# Mutational analysis of a minibinder against a bacterial DUF433 domain-containing protein

Target, a DUF433 domain-containing protein or one domain of it: MMKPEQVINQDPEIHGGTPVFTGTRVPVKSLIDHLKAGDSLDYFLEGFPSVSREQAIAFLEIALMTTIGSHPWSDRDSKQHARTT

Starting minibinder, 89 residues: SPERITRIEAGDFTLELTDEALDEIAAFIRHMSRTRGMSPFHYLYNAWQYYRAGDREAARAALEIYRLRRTGNNEAAARLAEALMRALQ

Modelled complex:
């Protein structure tokens, strides 16, 4: 398992502090844009060979954990509230 | 409703990413760009990763940072933090 600091780096000298894959100048947003466009992870990695598959997967795990887990929205209340509106 | 799910193999598990999840990750990246730092939730995930790697001291240290910096009320985060605190005693 990669340590978090091995995955994402923010350096003011790199794209003004845009989050990049550690050890690269590749923005982590680029992976998301490719996936939204329907590109596979393997296709992305071929285009950005400085990014390892392990880094990309670790980033997705971190991002999912922080977005899904930090969102207060849940289905627990939807059953009750959906019927009253 | 959207039916598209992007699937990515991660060892023994498959990550399943809807377009909504990808949009939320994009929003998270934008938040990181503005704050220039890790949210408290990153420290909780770090604690989990250190624990899985067997580095109990690093796991404890990361969990303490999460505890000091956490804000709000998140049930998934609370359950993970509680499980880690118990396992690290």
């Amino acid at each position: 398992m990669m340590k978090p600091e091995q995955v994402i780096n923010q350096d003011p000298e790199i794209h003004g502090g845009t989050p990049v894959f550690t050890g690269t100048r590749v923005p982590v947003k680029s992976l998301i844009d490719h996936l939204k466009a329907g590109d596979s992870l393997d296709y992305f990695l071929e285009g950005f060979p400085s990014v390892s598959r392990e880094q990309a997967i670790a980033f997705l795990e971190i991002a999912l954990m922080t977005t899904i887990g930090s969102h207060p929205w849940s289905d627990r209340d939807s059953k009750q509230h959906a019927r009253t509106t | 409703s959207p039916e598209r799910i992007t699937r990515i193999e991660a060892g023994d598990f498959t990550l399943e990413l809807t377009d909504e999840a990808l949009d939320e990750i994009a929003a998270f990246i934008r938040h990181m760009s503005r704050t220039r730092g890790m949210s408290p939730f990153h420290y909780l995930y770090n604690a989990w990763q250190y624990y899985r790697a067997g580095d109990r001291e690093a796991a404890r240290a990361a969990l303490e940072i999460y505890r000091l910096r956490r804000t709000g009320n998140n049930e998934a985060a609370a359950r993970l933090a509680e499980a880690l605190m118990r396992a690290l005693q």

The site is largely helical and hydrophobic. On the binder's strands, I8 and L17 cover target L35, L41, L60 and L64. Helix 1 lays L22, I25, F28 and I29 across a surface that includes target I32, F59 and A63, while helix 2 meets the target's N-terminus and its E61, I62 and M65. Binder R4 and D23 make polar contacts with target K36.

All structures and binding effects here are computed, not measured, so however credible they remain predictions. Each mutant is built on the best design so far, the incumbent, and compared with it. Mutated positions are always the binder's.

## 1. Positions 8 and 17

The mutant with I to V at position 8 and L to W at position 17 is predicted to bind far less strongly. Binder I8 rests on target L35 and L41, and L17 on target L60 and L64; the mutant has no reliable pose. Valine may leave a gap, or tryptophan may crowd the leucines.

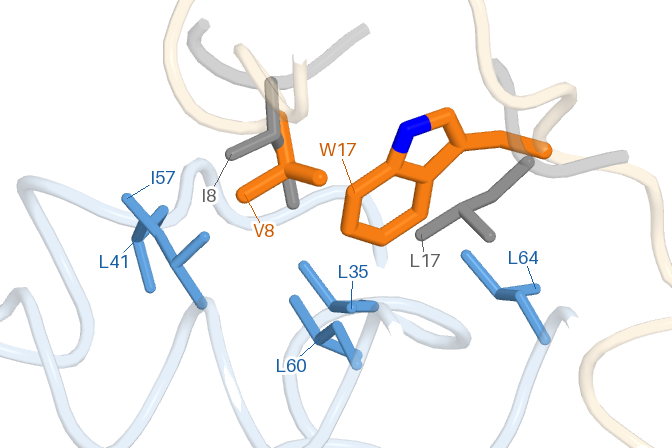
I8V and L17W near target L35, L41, L60 and L64, with old side chains gray, new ones orange and target residues blue. Here and below, any dashes link polar atoms that lie close in one sampled model; the text counts only contacts that most of the models share.

## 2. Positions 22 and 49

Against the incumbent, L to Q at position 22 with Q to R at position 49 sharply lowers predicted affinity. L22 sits among target I32, L35 and K36, and Q49 touches target M1. The mutant cannot be placed confidently. Burying a polar amide at 22 could be costly, but neither mutation is isolated.

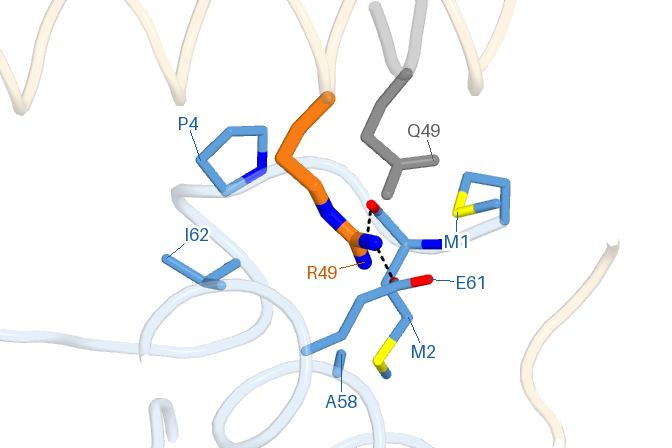
Q49R near target M1, P4, E61 and I62.

## 3. Position 4

With R to Q at position 4, the binder is expected to underperform the incumbent. The loop arginine hydrogen-bonds to the backbone of target K36. The shorter glutamine may fall short of it, though its placement is uncertain.

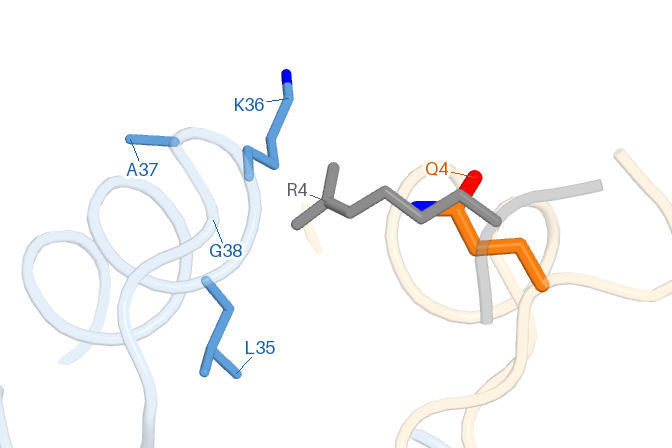
R4Q laid onto the earlier pose, near target L35 to G38.

## 4. Positions 4 and 22

Combining R to V at position 4 with L to F at position 22 is predicted to weaken binding greatly. No dependable pose emerges. Valine's side chain cannot hydrogen-bond to target K36, and phenylalanine may fit poorly against target I32 and L35; either could be responsible.

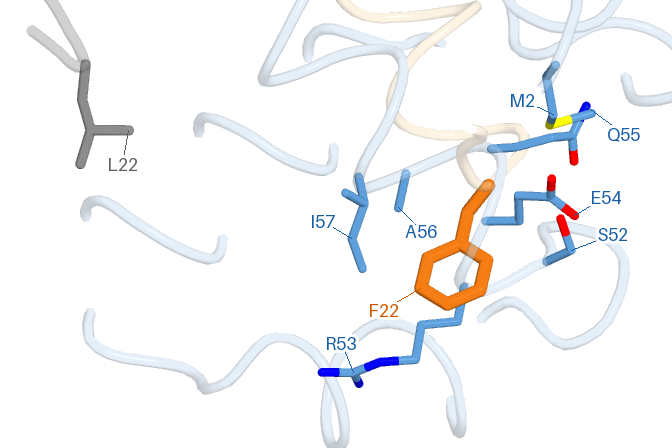
L22F laid onto the earlier pose, with target M2 and S52 to I57.

## 5. Positions 38 and 42

M to L at position 38 with H to F at position 42 keeps predicted affinity near baseline, and neither is retained. Loop residue 38 loses a faint contact with target P4. In helix 2, F42 presses on target P4 and I62, where histidine only grazed I62. The pose shifts and binder F28 leaves target T67, perhaps cancelling any gain.

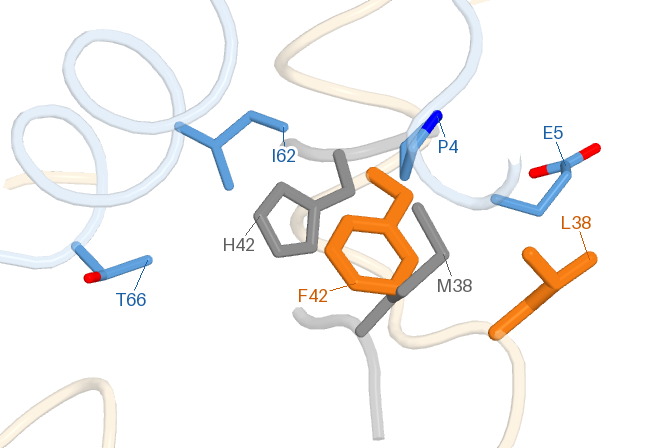
M38L and H42F near target P4, E5, I62 and T66.

## 6. Positions 13 and 49

With F to R at position 13 and Q to F at position 49, the binder is predicted to outbind the incumbent, and both are carried forward. Strand residue 13 has no steady contact before or after. In helix 2, Q49 met only target M1, whereas F49 nestles among target M2, K3, P4 and I62. The shifted pose brings binder F28 onto target W73. The new ring is the likelier cause, though the mutations are not separated.

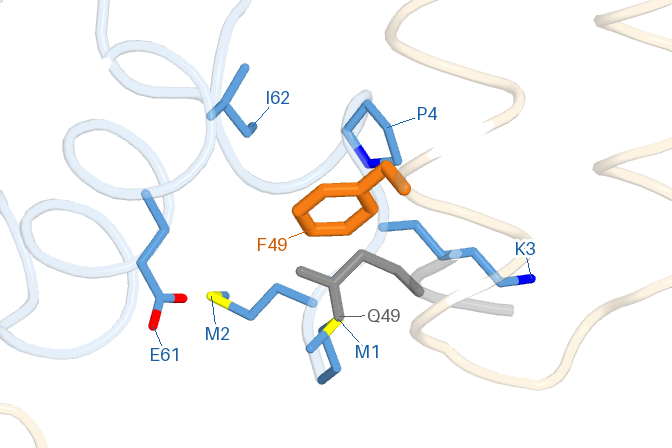
Q49F near target M1 to P4, E61 and I62.

## 7. Position 36

The mutant with R to L at position 36 is expected to bind about as strongly, and the incumbent stays. This loop residue trades a hydrogen bond to the backbone of target G16 for packing on target G17, suggesting that its charge is dispensable.

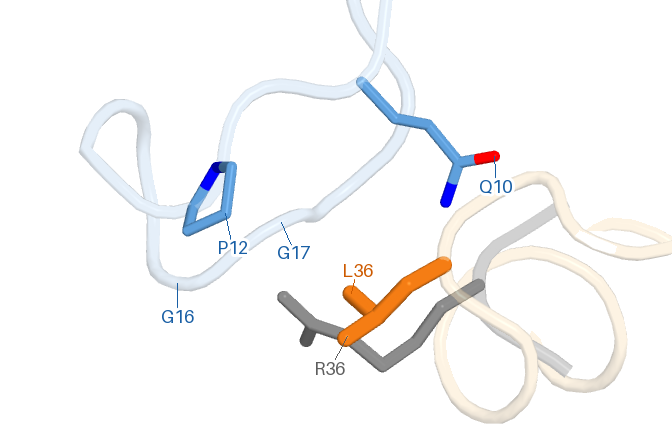
R36L near target Q10, P12, G16 and G17.

## 8. Positions 6 and 17

Relative to the incumbent, T to K at position 6 with L to S at position 17 greatly lowers computed affinity. T6 skims target L35 and L17 covers target L60 and L64; the mutant's pose is unresolved. Small, polar serine would cover those leucines poorly, although lysine may share the blame.

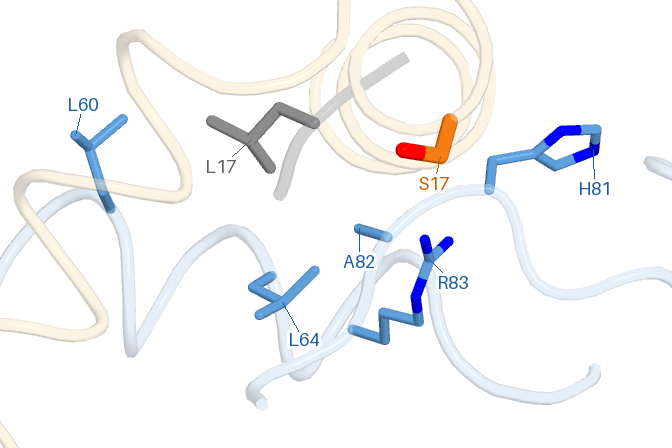
L17S laid onto the earlier pose, with target L60, L64 and H81 to R83.

## 9. Position 45

Carrying Y to F at position 45, the binder is expected to outbind the incumbent, which it replaces. Tyrosine in helix 2 lay against target T66 and W73, whereas phenylalanine reaches target I8, F59, I62, A63 and T66. Without a hydroxyl to desolvate, the ring can presumably enter this hydrophobic pocket. Binder E24, Y50 and R52 also gain contacts, while F28 leaves target A63.

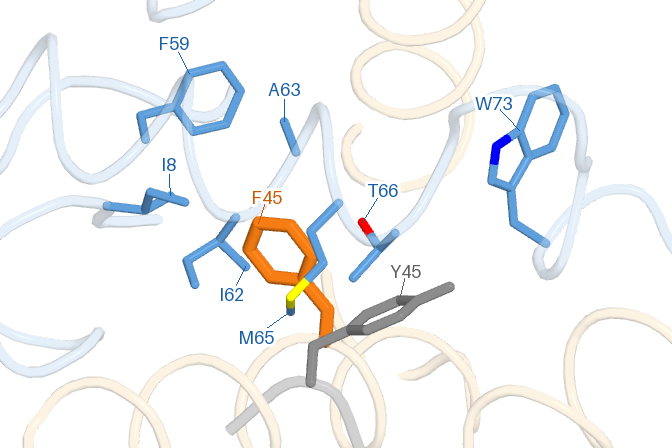
Y45F near target I8, F59, I62, A63, T66 and W73.

## 10. Position 36

The mutant with R to G at position 36 is predicted to bind much more weakly. Arginine only brushes target Q10 and G16, and glycine still brushes Q10. However, the pose moves, parting binder E24 and F28 from target H71 and W73. Glycine may make the loop too flexible.

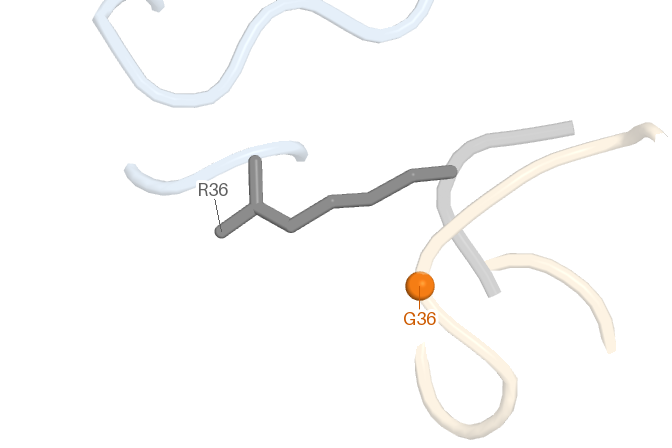
R36G, with the old binder laid onto the new pose.

## 11. Position 33

With the incumbent as baseline, S to E at position 33 lowers predicted affinity. In helix 1, glutamate turns light contacts with target T18 and P19 into packing and a hydrogen bond to T18. Yet binder F45 loses target I8, F59 and A63, which appears to outweigh the local gain.

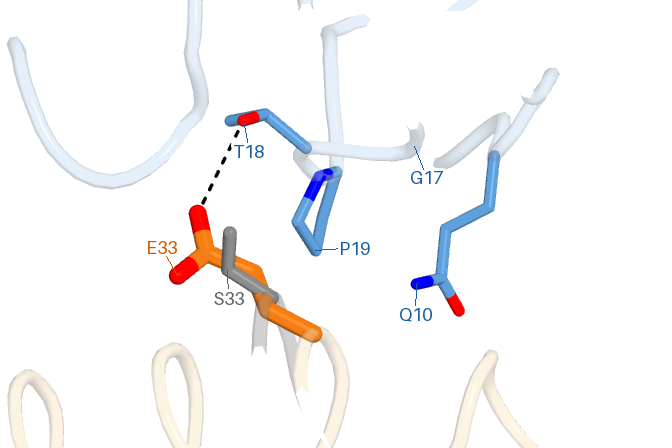
S33E near target Q10, G17, T18 and P19.

## 12. Position 67

With R to K at position 67, the binder is predicted to trail the incumbent. Neither side chain steadily contacts the target from helix 3. Binder Y50 loses target E5, but the contacts offer no direct explanation.

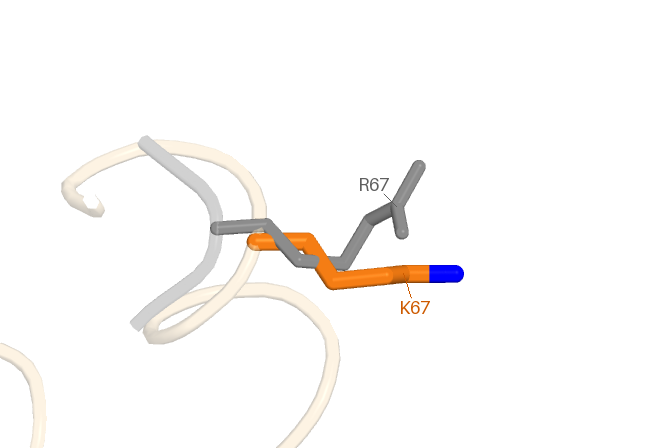
R67K, with no target residue close enough to draw.

## 13. Position 6

The mutant with T to F at position 6 is expected to bind far less strongly. The strand threonine now rests on target L35, and phenylalanine adds target K36. Its bulk seems to displace the binder: L15 leaves target L60, and F28 and H31 leave target W73.

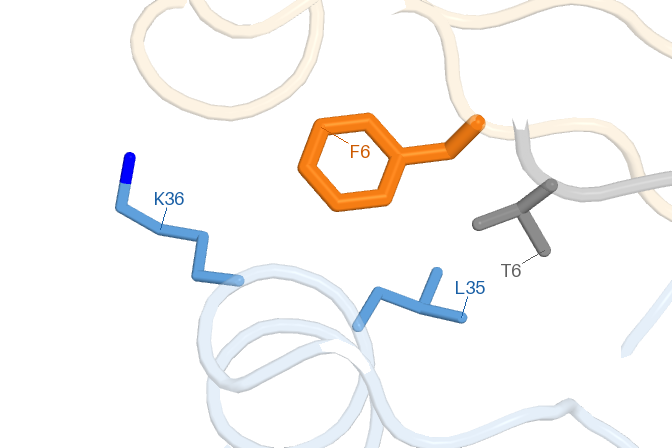
T6F near target L35 and K36.

## 14. Position 9

Compared with the incumbent, E to K at position 9 steeply lowers modelled affinity. The strand's backbone hydrogen bond to target R53 survives, but the pose shifts and contacts with target H71 and W73 are lost. Repulsion between lysine and that arginine is a possible cause.

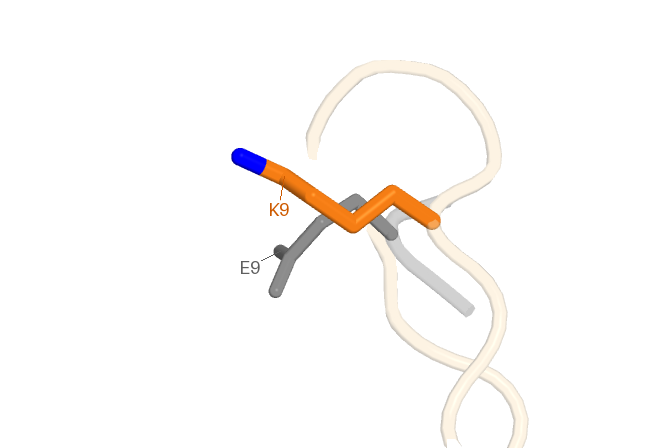
E9K, with the old binder laid onto the new pose.

## 15. Position 49

With F to V at position 49, the binder is expected to fall far behind the incumbent. Phenylalanine spans target K3, P4, V7, A58 and I62, while valine keeps only P4, and the altered pose gives up contacts with target H71 and W73. A large side chain seems necessary to bridge the target's N-terminus and the helix bearing I62.

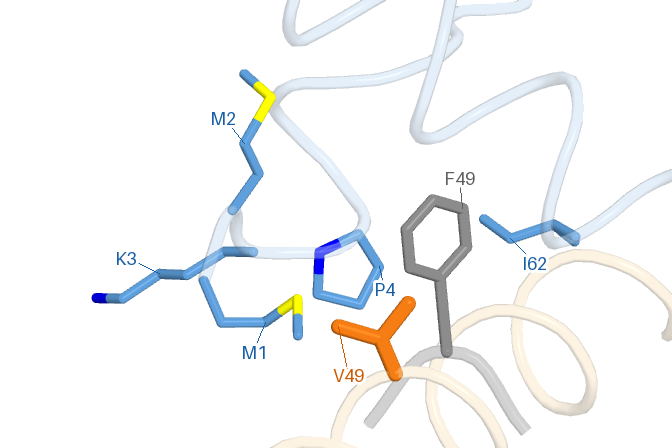
F49V near target M1 to P4 and I62, with the old binder laid onto the new pose.

## 16. Position 36

The mutant with R to K at position 36 is predicted to bind less strongly. Of arginine's glancing contacts with target Q10 and G16, lysine keeps the latter, and binder F45, Y50 and R52 lose some packing. Charge alone appears insufficient, though the local contacts do not explain why leucine was tolerated earlier and lysine is not.

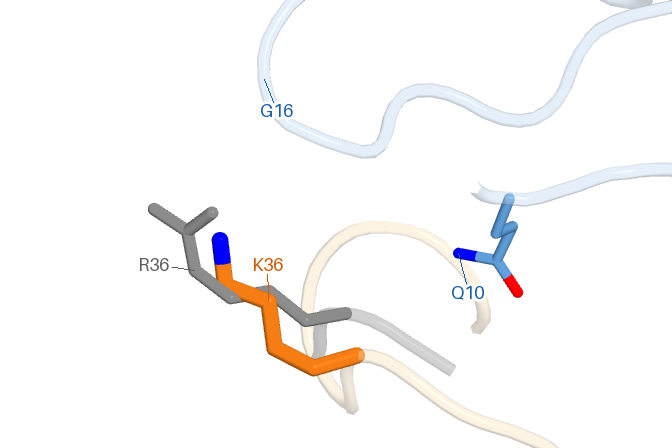
R36K near target Q10 and G16.

## 17. Position 52

Against the incumbent, R to K at position 52 raises predicted affinity, and the mutation is kept. Both residues pack from helix 2 on target M1 and I62, but lysine exchanges a salt bridge with target E61 for contact with target M65. Binder E24 gains a hydrogen bond to the backbone of target G69, and F49 reaches target M1. Better overall fit may repay the lost ion pair.

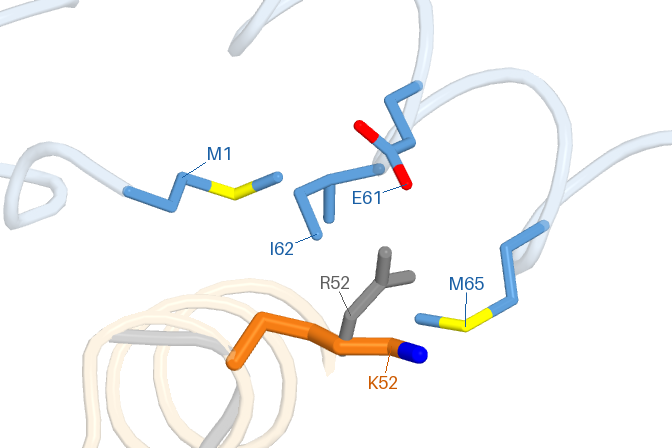
R52K near target M1, E61, I62 and M65.

## 18. Position 36

With R to G at position 36, the binder is predicted to fall far short of the new incumbent. Both residues merely graze target Q10, yet binder E24, F28 and F45 lose target G69, T67 and F59, respectively. This again suggests an indirect effect through loop flexibility.

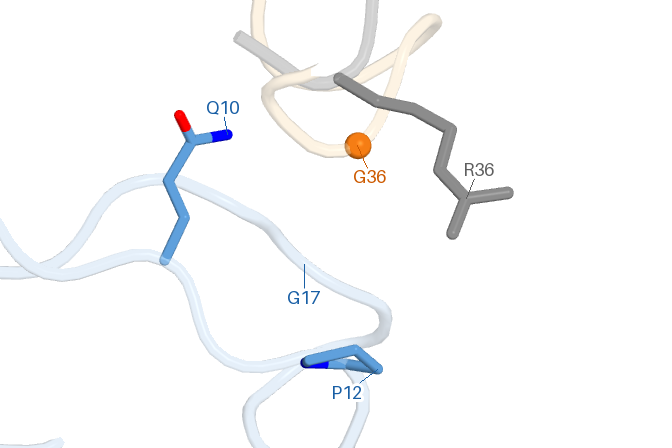
R36G near target Q10, P12 and G17.

## 19. Positions 9 and 33

The mutant with E to K at position 9 and S to E at position 33 is expected to bind far more weakly. K9 skims target R53 as well as I57, and E33 again hydrogen-bonds to target T18, but binder E24 and F28 lose target G69 and T67. Each mutation was unfavorable alone, and pairing them brings no rescue.

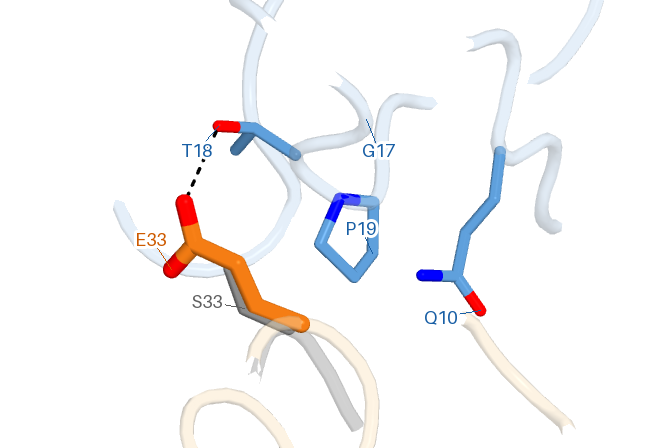
S33E near target Q10, G17, T18 and P19.

## The resulting design and the target's preferences

The best design is mutant 17, which carries F to R at position 13, Y to F at position 45, Q to F at position 49 and R to K at position 52. Its interface is confidently modelled, and it is predicted to bind far better than the start.

Final sequence: SPERITRIEAGDRTLELTDEALDEIAAFIRHMSRTRGMSPFHYLFNAWFYYKAGDREAARAALEIYRLRRTGNNEAAARLAEALMRALQ

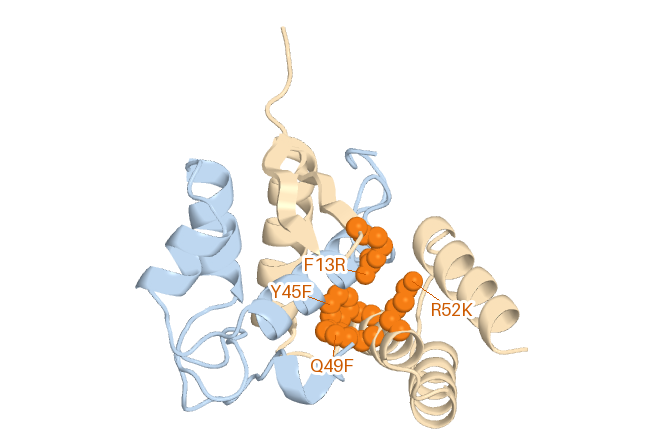
The final complex, with the target pale blue, the binder pale orange and the side chains that differ from the start as orange spheres.

The predictions favor nonpolar rings on helix 2: F45 in the pocket formed by target I8, F59, I62 and A63, and F49 between the target's N-terminus and I62. Beside them, lysine is preferred to arginine at 52. Binder R13 forms a salt bridge with target E61 in the final model, but its own contribution is untested.

Elsewhere they favor keeping the leucines at 17 and 22 against the target's aliphatic surface, although that evidence comes from double mutants. They also favor arginine at 4 for its hydrogen bond, compact residues at 6 and 33, glutamate at 9, and arginine or leucine at 36.

The changes to avoid are bulk at 6, positive charge at 9, glutamate at 33, glycine or lysine at 36, a small side chain at 49 and lysine at 67. In these models, a new local contact does not pay when it draws F45 from its pocket or pulls helix 1 away from target W73.